A nanobody against predicted outer membrane protein A of Desulfobacula

The target is predicted outer membrane protein A from Desulfobacula, and the sequence used may be one domain of it.

Target sequence: MIQKTALLVWVAFLVSTSFLWADEVRFQTTSDEMVKELTRPPVKYRSFTSKKRTIAVAERINNKMEKTIVVVDENLDVPKLKIRIEFDYDSSALKKSSYTLLKEVGTALMSNAIKDKTIMINGHTDSDGTQAYNLKLSFDRADSVKAYLIAAFNLPENKLQIRGYGELLPLKPNTSTDNKQINRRVEFEIVNR

Starting nanobody: QVQLVESGGGLVQAGGSLRLSCAASGSSISGAHMGWYRQAPGKERELVAAIMPYDITFYADSVKGRFTISRDNAKNTVYLQMNSLKPEDTAVYYCNFYGKIYSGSDSYWVSYWGKGTPVTVSS

Structure prediction before any mutation:
């Protein structure tokens, strides 16, 4: 009885200490942080495992949503803003609470360091629903963010591109409500550095 | 197809007030990003004020505290109240509708513009 209890305690402790692969996700909240992130150099990590993946994404081609293929190198840490933009449930309509974060994003995009760059807006979902549904939802969410930034900051149409990743590039396992909330996000990156 | 008709422009002396109206037809403004832009001779068109869903508003620095954008969804109309007008406010004022349009299962964001209403502020 006592040995089984002690073993369970030790097993739980080892599992807790081995949870390092679930790295803390950093979300930017200020325009200064956002400029700093977007202007840093990319970092290539050595790894014992291949980290290149082919992912089907949604992009705008000829004013329509089309599926395309991108290659993601997970050993390459590319500068990306991670913004927790809130939407109504199962919707691409922005919540009022997203106003402050998007104002910071727009301020960052108008900075001297970023103003001449083309920006990709990447939509991401959790795993609830089908992959096809989530591909469209993520695309429509990115499009709503683009529309807001254009209208609020008078940005040129061609400064902002959109891509929907659906559920295929999670930051955390889709195994808890908290993790799913982390995966429901919008990311920003420079297209042509 | 959305149509926008601006009205309320004209000649006013510095320090005066005008109220611009933009009546929209063909789509509801309630879900759209509505805006007022202006263009003075020899200058680029610039954003003056915008109103978003939830009545979230934005203003150019040059008009903050003097201009107020508002809307009446029941009348499908956007307003710009312009107070303490200055000669620098002289321009043609344009209403903009920026909204999502559906075509089958697809959707896309599109801009529609009014013809403009001239405003002249004399010193």
């Amino acid at each position: 009885m006592i040995q089984k209890t002690a073993l369970l305690v030790w097993v739980a402790f080892l599992v807790s200490t081995s949870f390092l692969w679930a790295d803390e996700v950093r979300f930017q909240t200020t325009s200064d942080e956002m400029v700093k992130e977007l202007t840093r150099p990319p970092v290539k990590y050595r790894s014992f495992t291949s980290k290149k993946r082919t992912i089907a994404v949604a992009e705008r081609i000829n004013n329509k949503m089309e599926k395309t293929i991108v290659v993601v190198d997970e050993n390459l840490d590319v500068p990306k803003l991670k913004i927790r933009i809130e939407f109504d449930y199962d919707s691409s309509a922005l919540k009022k609470s997203s106003y402050t974060l998007l104002k910071e994003v727009g301020t960052a995009l108008m900075s001297n360091a970023i103003k001449d760059k083309t920006i990709m807006i990447n939509g991401h979902t959790d795993s609830d629903g089908t992959q096809a549904y989530n591909l469209k939802l993520s695309f429509d969410r990115a499009d709503s963010v683009k529309a807001y930034l254009i209208a609020a900051f008078n940005l040129p149409e061609n400064k902002l591109q959109i891509r929907g990743y659906g559920e295929l590039l999670p930051l955390k396992p889709n195994t808890s409500t908290d993790n799913k909330q982390i995966n429901r996000r919008v990311e920003f990156e420079i297209v042509n550095r | 197809q959305v149509q926008l008709v601006e009205s309320g422009g004209g000649l006013v002396q510095a320090g005066g007030s005008l109220r611009l109206s933009c009546a929209a037809s063909g789509s509801s403004i309630s879900g759209a990003h509505m805006g007022w832009y202006r263009q003075a001779p020899g200058k680029e068109r610039e954003l003056v004020a915008a109103i978003m869903p939830y009545d979230i508003t934005f203003y150019a620095d040059s008009v903050k505290g003097r201009f107020t954008i508002s809307r009446d969804n029941a009348k499908n109309t956007v307003y710009l109240q312009m107070n303490s007008l200055k000669p620098e406010d002289t321009a043609v004022y344009y209403c903009n509708f920026y909204g999502k349009i559906y075509s089958g299962s697809d959707s896309y964001w599109v801009s529609y513009w009014g013809k403009g209403t001239p405003v002249t502020v004399s010193s």

The site centers on a target helix bearing Ala147, Tyr148, Ala151 and Ala152, a largely nonpolar patch with charged residues nearby. At the start, binder His33 in CDR1, Met52 and Phe58 in CDR2, and Tyr98 and Trp109 in CDR3 cover this helix. Numbering is sequential along each chain and follows no antibody scheme.

Every structure and outcome here is a computed prediction, not a laboratory measurement. Each variant is made from, and compared with, the parent sequence, meaning the best design so far.

With Met52 to Leu and Phe58 to Gln, engagement with the target likely fades. Both original residues rest on target Tyr148 and Ala152, and the variant cannot be placed reliably. Loss of nonpolar cover is a plausible cause, though the two changes cannot be separated.

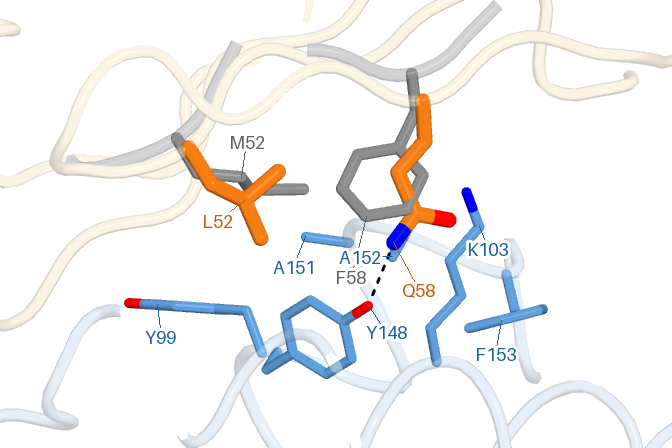
Met52 to Leu and Phe58 to Gln near target Tyr148 and Ala152, with old side chains gray, new ones orange and target residues blue. These views use one predicted model apiece and draw its polar contacts as dashes; a bond that most other predictions lack is treated as absent in the text.

Changing Met52 to Phe sharply lowers predicted affinity. Methionine lies against target Tyr148, Ala151 and Ala152, whereas phenylalanine yields no dependable pose. In these surroundings, a rigid ring may fit less easily than a flexible chain.

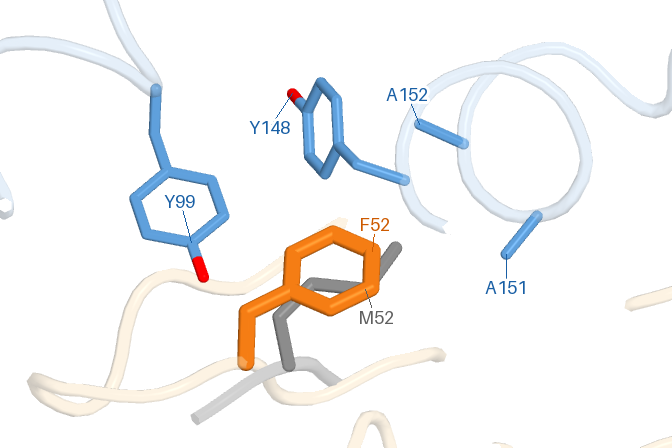
Met52 to Phe beside target Tyr148, Ala151 and Ala152.

His33 to Val is predicted to favor binding. Histidine touches target Ala147, Tyr148 and Ala151; valine keeps the last two and trades Ala147 for Ala152. A nonpolar side chain plausibly suits this alanine-rich surface. Elsewhere, the backbone of binder Gly31 gains a hydrogen bond to target Tyr148, while binder Phe58 leaves that ring. Val33 enters the parent sequence.

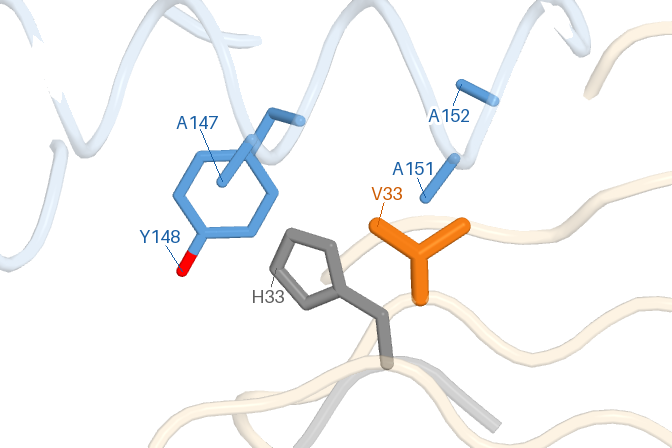
His33 to Val against target Ala147, Tyr148, Ala151 and Ala152.

Combining Gly31 to Ala, Tyr54 to Arg, Thr57 to Asn and Tyr98 to Phe signals a possible large loss of affinity. In the parent sequence, Tyr54 leans on target Lys96 and Tyr99, and the backbones of Gly31 and Thr57 form hydrogen bonds to the target. Arginine might be repelled by Lys96, but without a trustworthy pose the cause stays open.

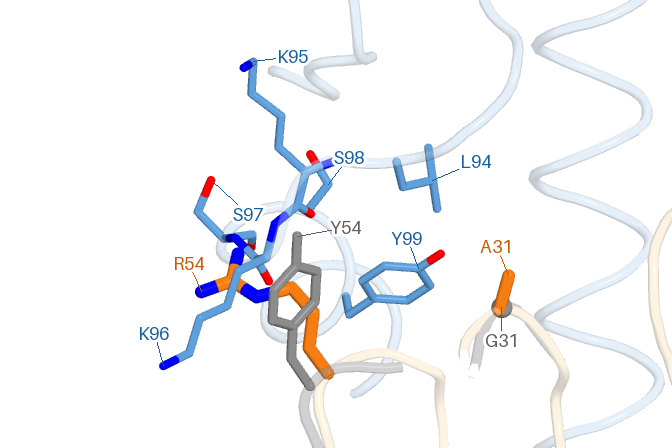
Tyr54 to Arg and Gly31 to Ala, laid onto the parent sequence's pose near target Lys96 and Tyr99.

With Lys100 to Gly in CDR3, engagement likely falls steeply. Lysine donates a hydrogen bond to target Ser92, and the variant finds no settled position. Glycine removes the donor and may also loosen the loop.

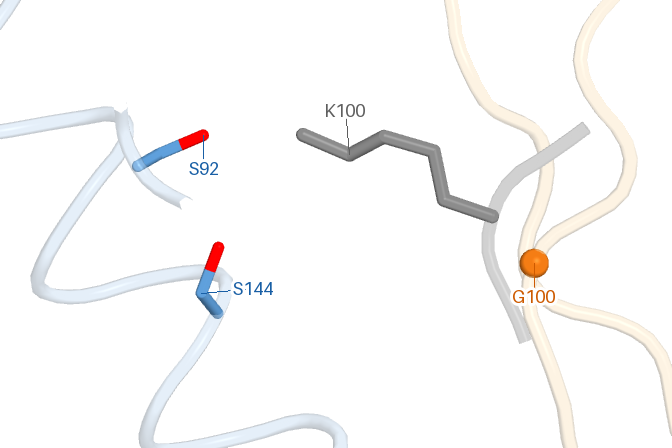
Lys100 to Gly near target Ser92 and Ser144.

Met52 to Phe, now alongside Val33, leaves predicted affinity far below that of the parent sequence. Methionine here contacts target Tyr99 and Ala152, and the variant again has no clear placement. Val33 apparently does not help accommodate the ring.

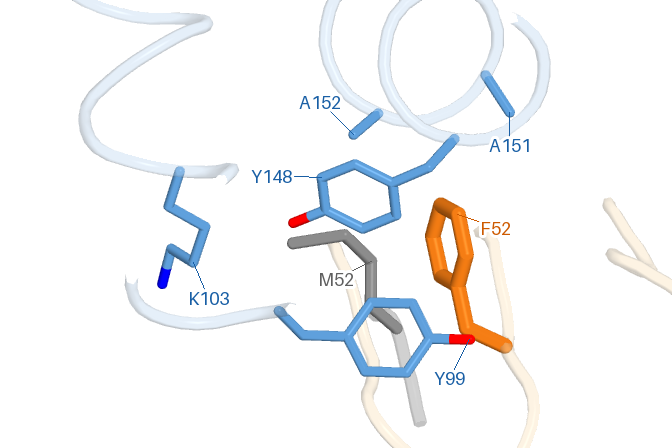
Met52 to Phe near target Tyr99, Tyr148 and Ala152.

Trp109 to Gly is predicted to be strongly unfavorable for binding. The indole spreads over target Ser144, Ala147 and Tyr148, and without it the complex becomes uncertain. This suggests that its broad surface anchors CDR3 on the helix.

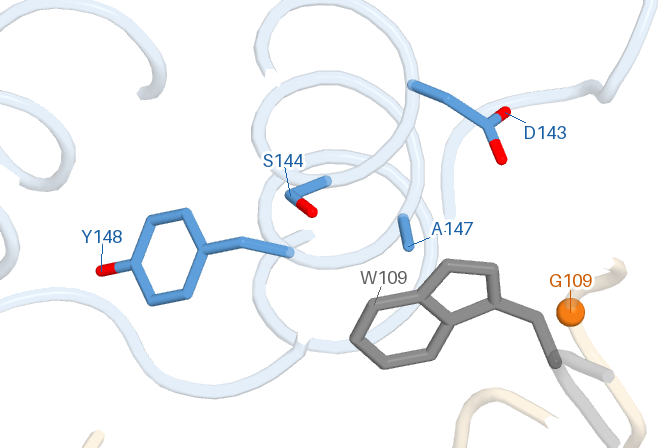
Trp109 to Gly beside target Ser144, Ala147 and Tyr148.

Gly31 to Ala, Met52 to Trp, Phe58 to Gln and Trp109 to Ser together point to a large predicted affinity loss. No credible pose replaces the old contacts, which include those of Phe58 with target Met110 and Phe153. Losing Trp109 may be enough, judging from the preceding variant, but the other changes could contribute.

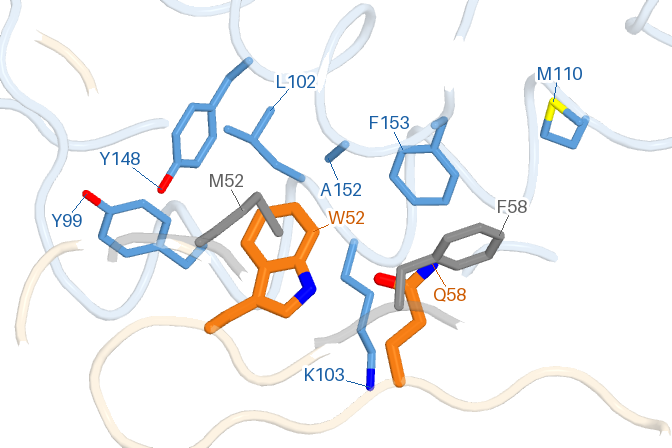
Met52 to Trp and Phe58 to Gln among target Tyr99, Met110, Ala152 and Phe153.

With Tyr54 to Gly, Phe58 to Leu, Tyr98 to Thr and Lys100 to Arg, engagement likely weakens greatly. Three aromatic rings that lay on the target disappear, and the partner of target Ser92 is altered. The new contacts are unresolved, so reduced packing is only a likely explanation.

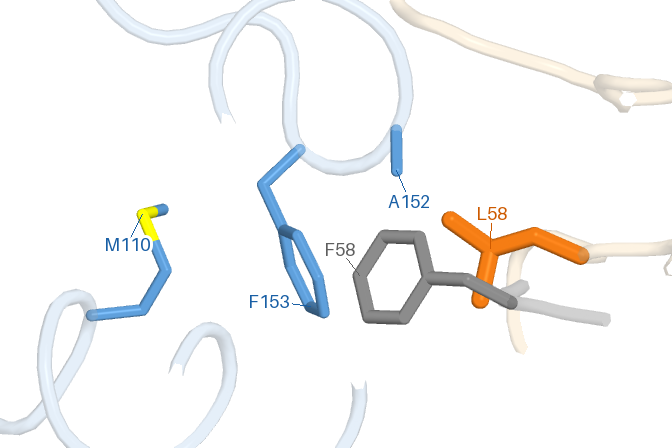
Phe58 to Leu near target Met110, Ala152 and Phe153.

For Val33 to Gln, Met52 to Val, Ile56 to Asp and Thr57 to Glu, computed affinity drops markedly. The first three original residues make nonpolar contacts spanning target Tyr99, Tyr148 and Ala152, and the variant has no convincing pose. Burying polar and charged groups there may cost too much, even with target Lys103 nearby.

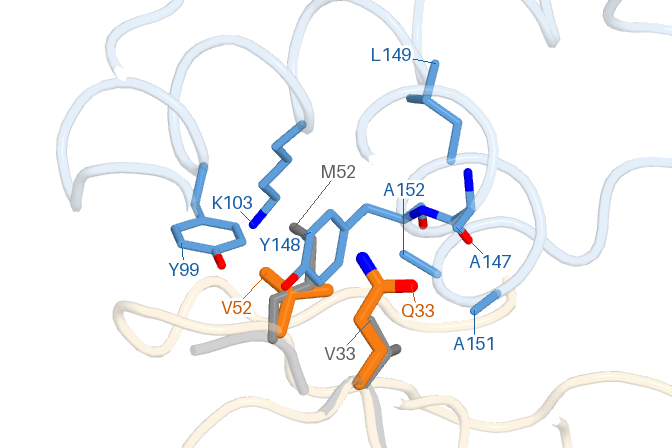
Val33 to Gln and Met52 to Val, laid onto the parent sequence's pose near target Tyr99, Tyr148 and Ala152.

Val33 to Tyr with Tyr98 to Arg is predicted to be favorable for binding. Tyr33 covers target Ala147, Tyr148 and Ala151, giving up valine's contact with Ala152. Position 98 leaves target Ala147 and Ala151 to form a salt bridge with Glu157, and the hydrogen bond from binder Gly31 is lost. The changes may be complementary, one keeping a ring on the alanines while the other reaches a charge. Both are carried forward.

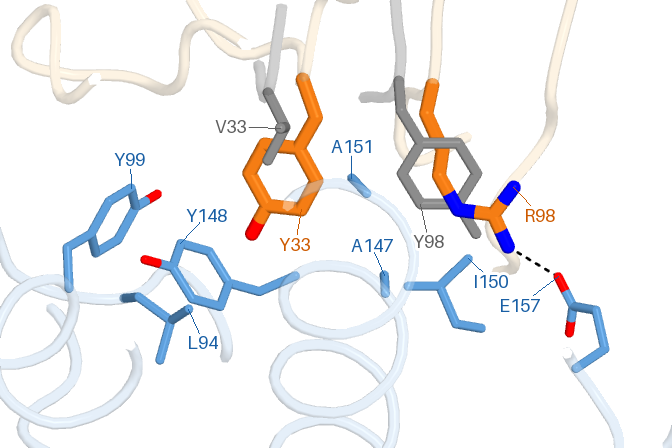
Val33 to Tyr and Tyr98 to Arg with target Ala147, Tyr148, Ala151 and Glu157.

On this new parent sequence, Met52 to Phe signals a possible loss of affinity. The ring now has a defined position and meets the same target residues as methionine: Tyr99, Tyr148, Ala151 and Ala152. The contacts do not explain the decline.

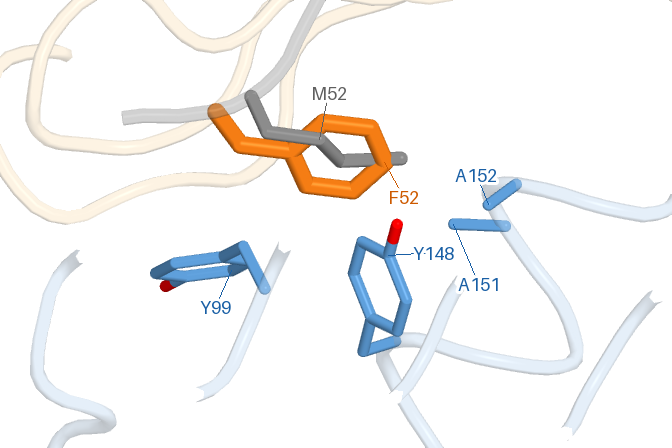
Met52 to Phe against target Tyr99, Tyr148, Ala151 and Ala152.

With Met52 to Phe, Phe58 to Asn, Ile101 to Arg and Tyr108 to Gly, engagement likely intensifies greatly. Phe52 keeps methionine's partners. Asn58 gives up contacts with target Lys103, Tyr148 and Phe153, but stays on Ala152 and forms a hydrogen bond to its backbone. In CDR3, neither Ile101 nor Tyr108 has a steady partner; Arg101 also has none, and Gly108 only grazes target Arg60 and Asp143.

Elsewhere, binder Lys100 gains a salt bridge to target Asp140, binder Tyr54 reaches target Lys95, and the backbone of binder Thr57 bonds to target Lys103. A smaller residue at 58 may make room for Phe52, and the CDR3 changes may reposition that loop, but no single change can be credited. All four join the parent sequence.

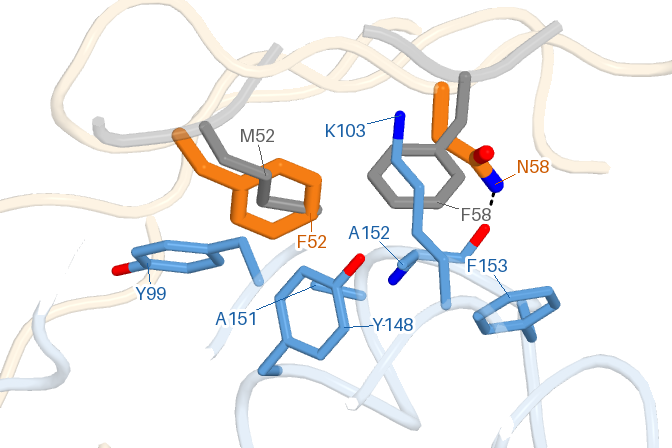
Met52 to Phe and Phe58 to Asn near target Tyr99, Tyr148, Ala152 and Phe153.

After Thr57 to Val, predicted affinity roughly matches that of the parent sequence. Both residues bond to target Lys103 through the backbone, which probably explains the tolerance. Threonine is retained.

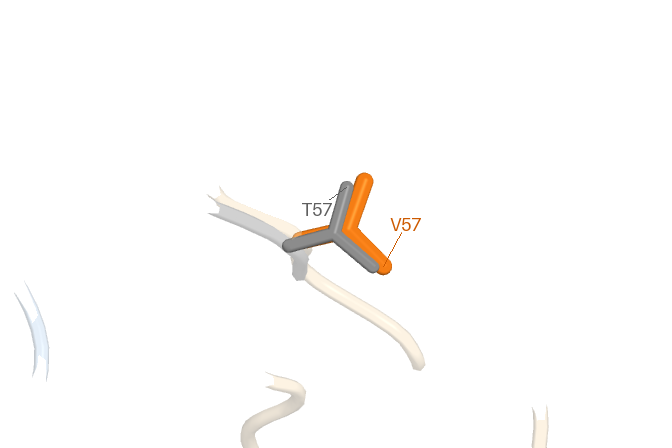
Thr57 to Val, with no target residue close enough to be drawn.

Tyr33 to Trp with Ile56 to Trp is predicted to be unfavorable for binding. Trp33 exchanges target Ala151 for Leu94. Where isoleucine touches only target Tyr99, Trp56 adds Thr100, Lys103 and a hydrogen bond to Tyr148, but the backbone bond of binder Thr57 disappears. The bulky rings may gain contacts at the expense of overall fit.

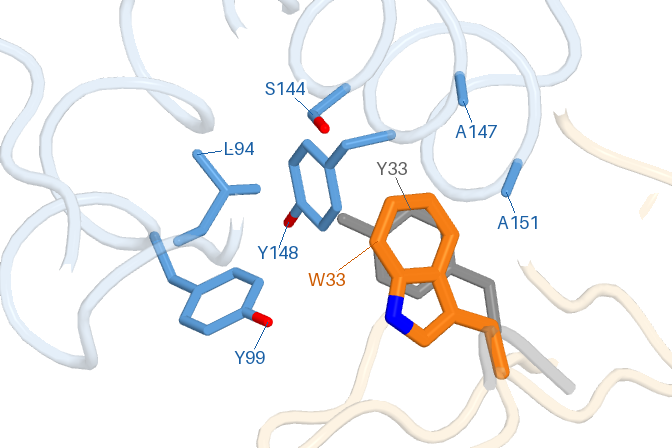
Tyr33 to Trp near target Leu94, Ala147, Tyr148 and Ala151.

Ile56 to Tyr registers as possibly neutral for affinity. Either side chain rests on target Tyr99. Binder Arg98 gains contact with target Ala151, perhaps offsetting the loss of the Thr57 backbone bond and of binder Tyr54's contact with target Tyr99. The parent sequence stands.

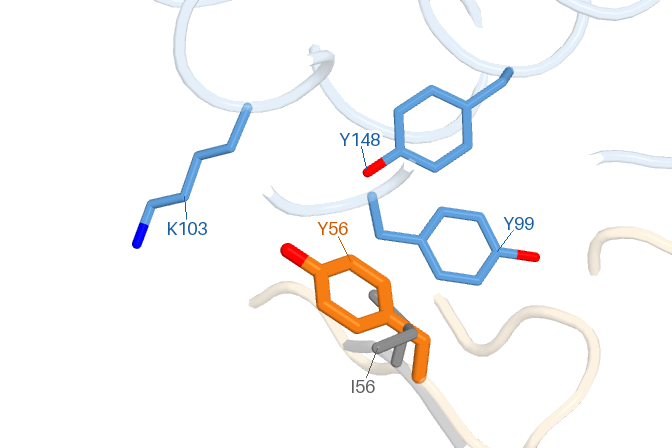
Ile56 to Tyr beside target Tyr99, Lys103 and Tyr148.

With Ala50 to Gln, Phe52 to Pro, Asn58 to Ser and Lys100 to Arg, engagement likely fades severely. Ala50 only brushes target Ala151, but the others supply central packing, the bond to target Ala152 and the salt bridge to target Asp140. Proline may also distort CDR2, though no reliable structure emerges to assign the blame.

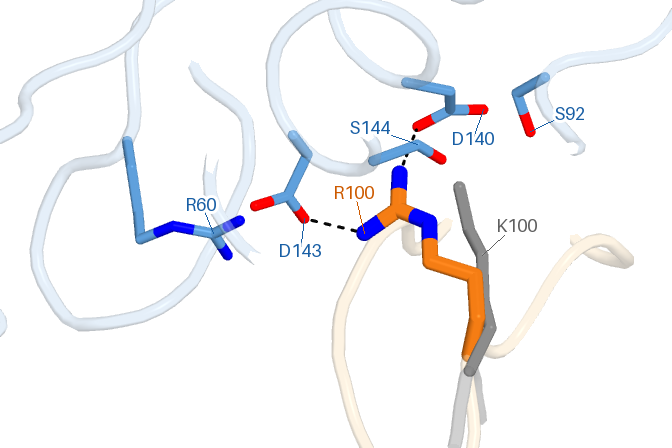
Lys100 to Arg near target Ser92, Asp140 and Asp143.

Asn58 to Phe with Tyr102 to Val greatly decreases predicted affinity. Phe58 touches target Ala152 and Phe153 but lacks asparagine's hydrogen bond, and Val102 loses a faint contact with target Ser92. The result supports a role for Asn58 alongside Phe52, although the change at 102 may also matter.

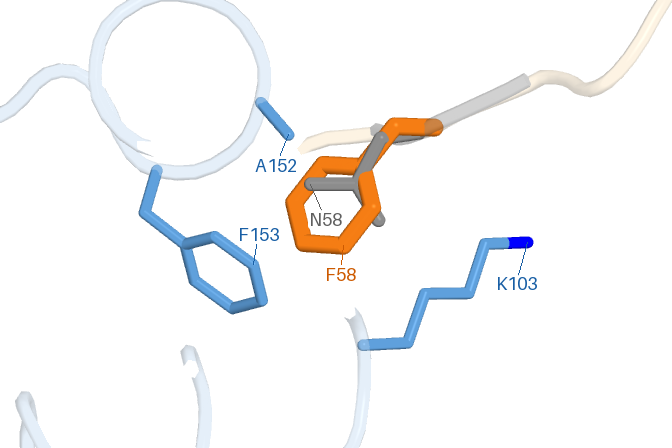
Asn58 to Phe beside target Lys103, Ala152 and Phe153.

The best design overall carries His33 to Tyr, Met52 to Phe, Phe58 to Asn, Tyr98 to Arg, Ile101 to Arg and Tyr108 to Gly. It is predicted to bind far better than the starting nanobody, and its interface is modelled with confidence.

Final sequence: QVQLVESGGGLVQAGGSLRLSCAASGSSISGAYMGWYRQAPGKERELVAAIFPYDITNYADSVKGRFTISRDNAKNTVYLQMNSLKPEDTAVYYCNFRGKRYSGSDSGWVSYWGKGTPVTVSS

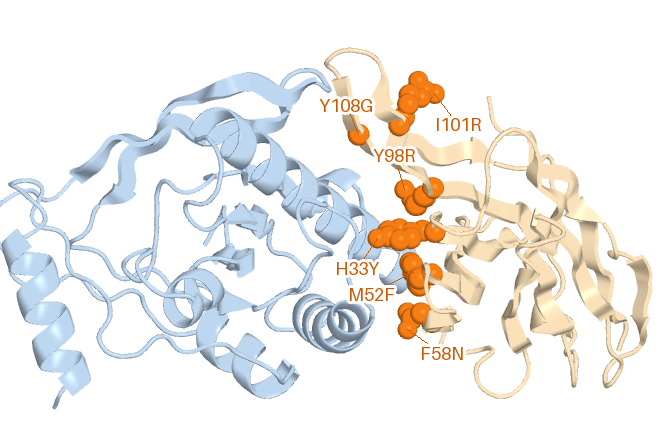
The whole final complex, with the target pale blue, the binder pale orange and side chains that differ from the start as orange spheres.

The predictions favor a binder that covers the target's alanine-rich helix with broad side chains, here Tyr33, Phe52 and Trp109, while Tyr54 and Ile56 rest on target Tyr99. Around this core they favor matched polar partners: binder Arg98 with target Glu157, binder Lys100 with target Asp140, and binder Asn58 with the backbone of target Ala152. Binder Ser107 adds hydrogen bonds to target Arg60, Lys136 and Asp140, though it is never varied. Position 56 tolerates tyrosine, and position 57 tolerates valine.

The predictions disfavor stripping the side chain from Lys100 or Trp109 and, on the evidence of combined changes, placing acids at 56 and 57 or tryptophans at both 33 and 56. Position 52 depends on its company: every variant pairing Phe52 with Phe58 falls behind its parent sequence, so the ring at 52 is favored only in the combination that includes Asn58.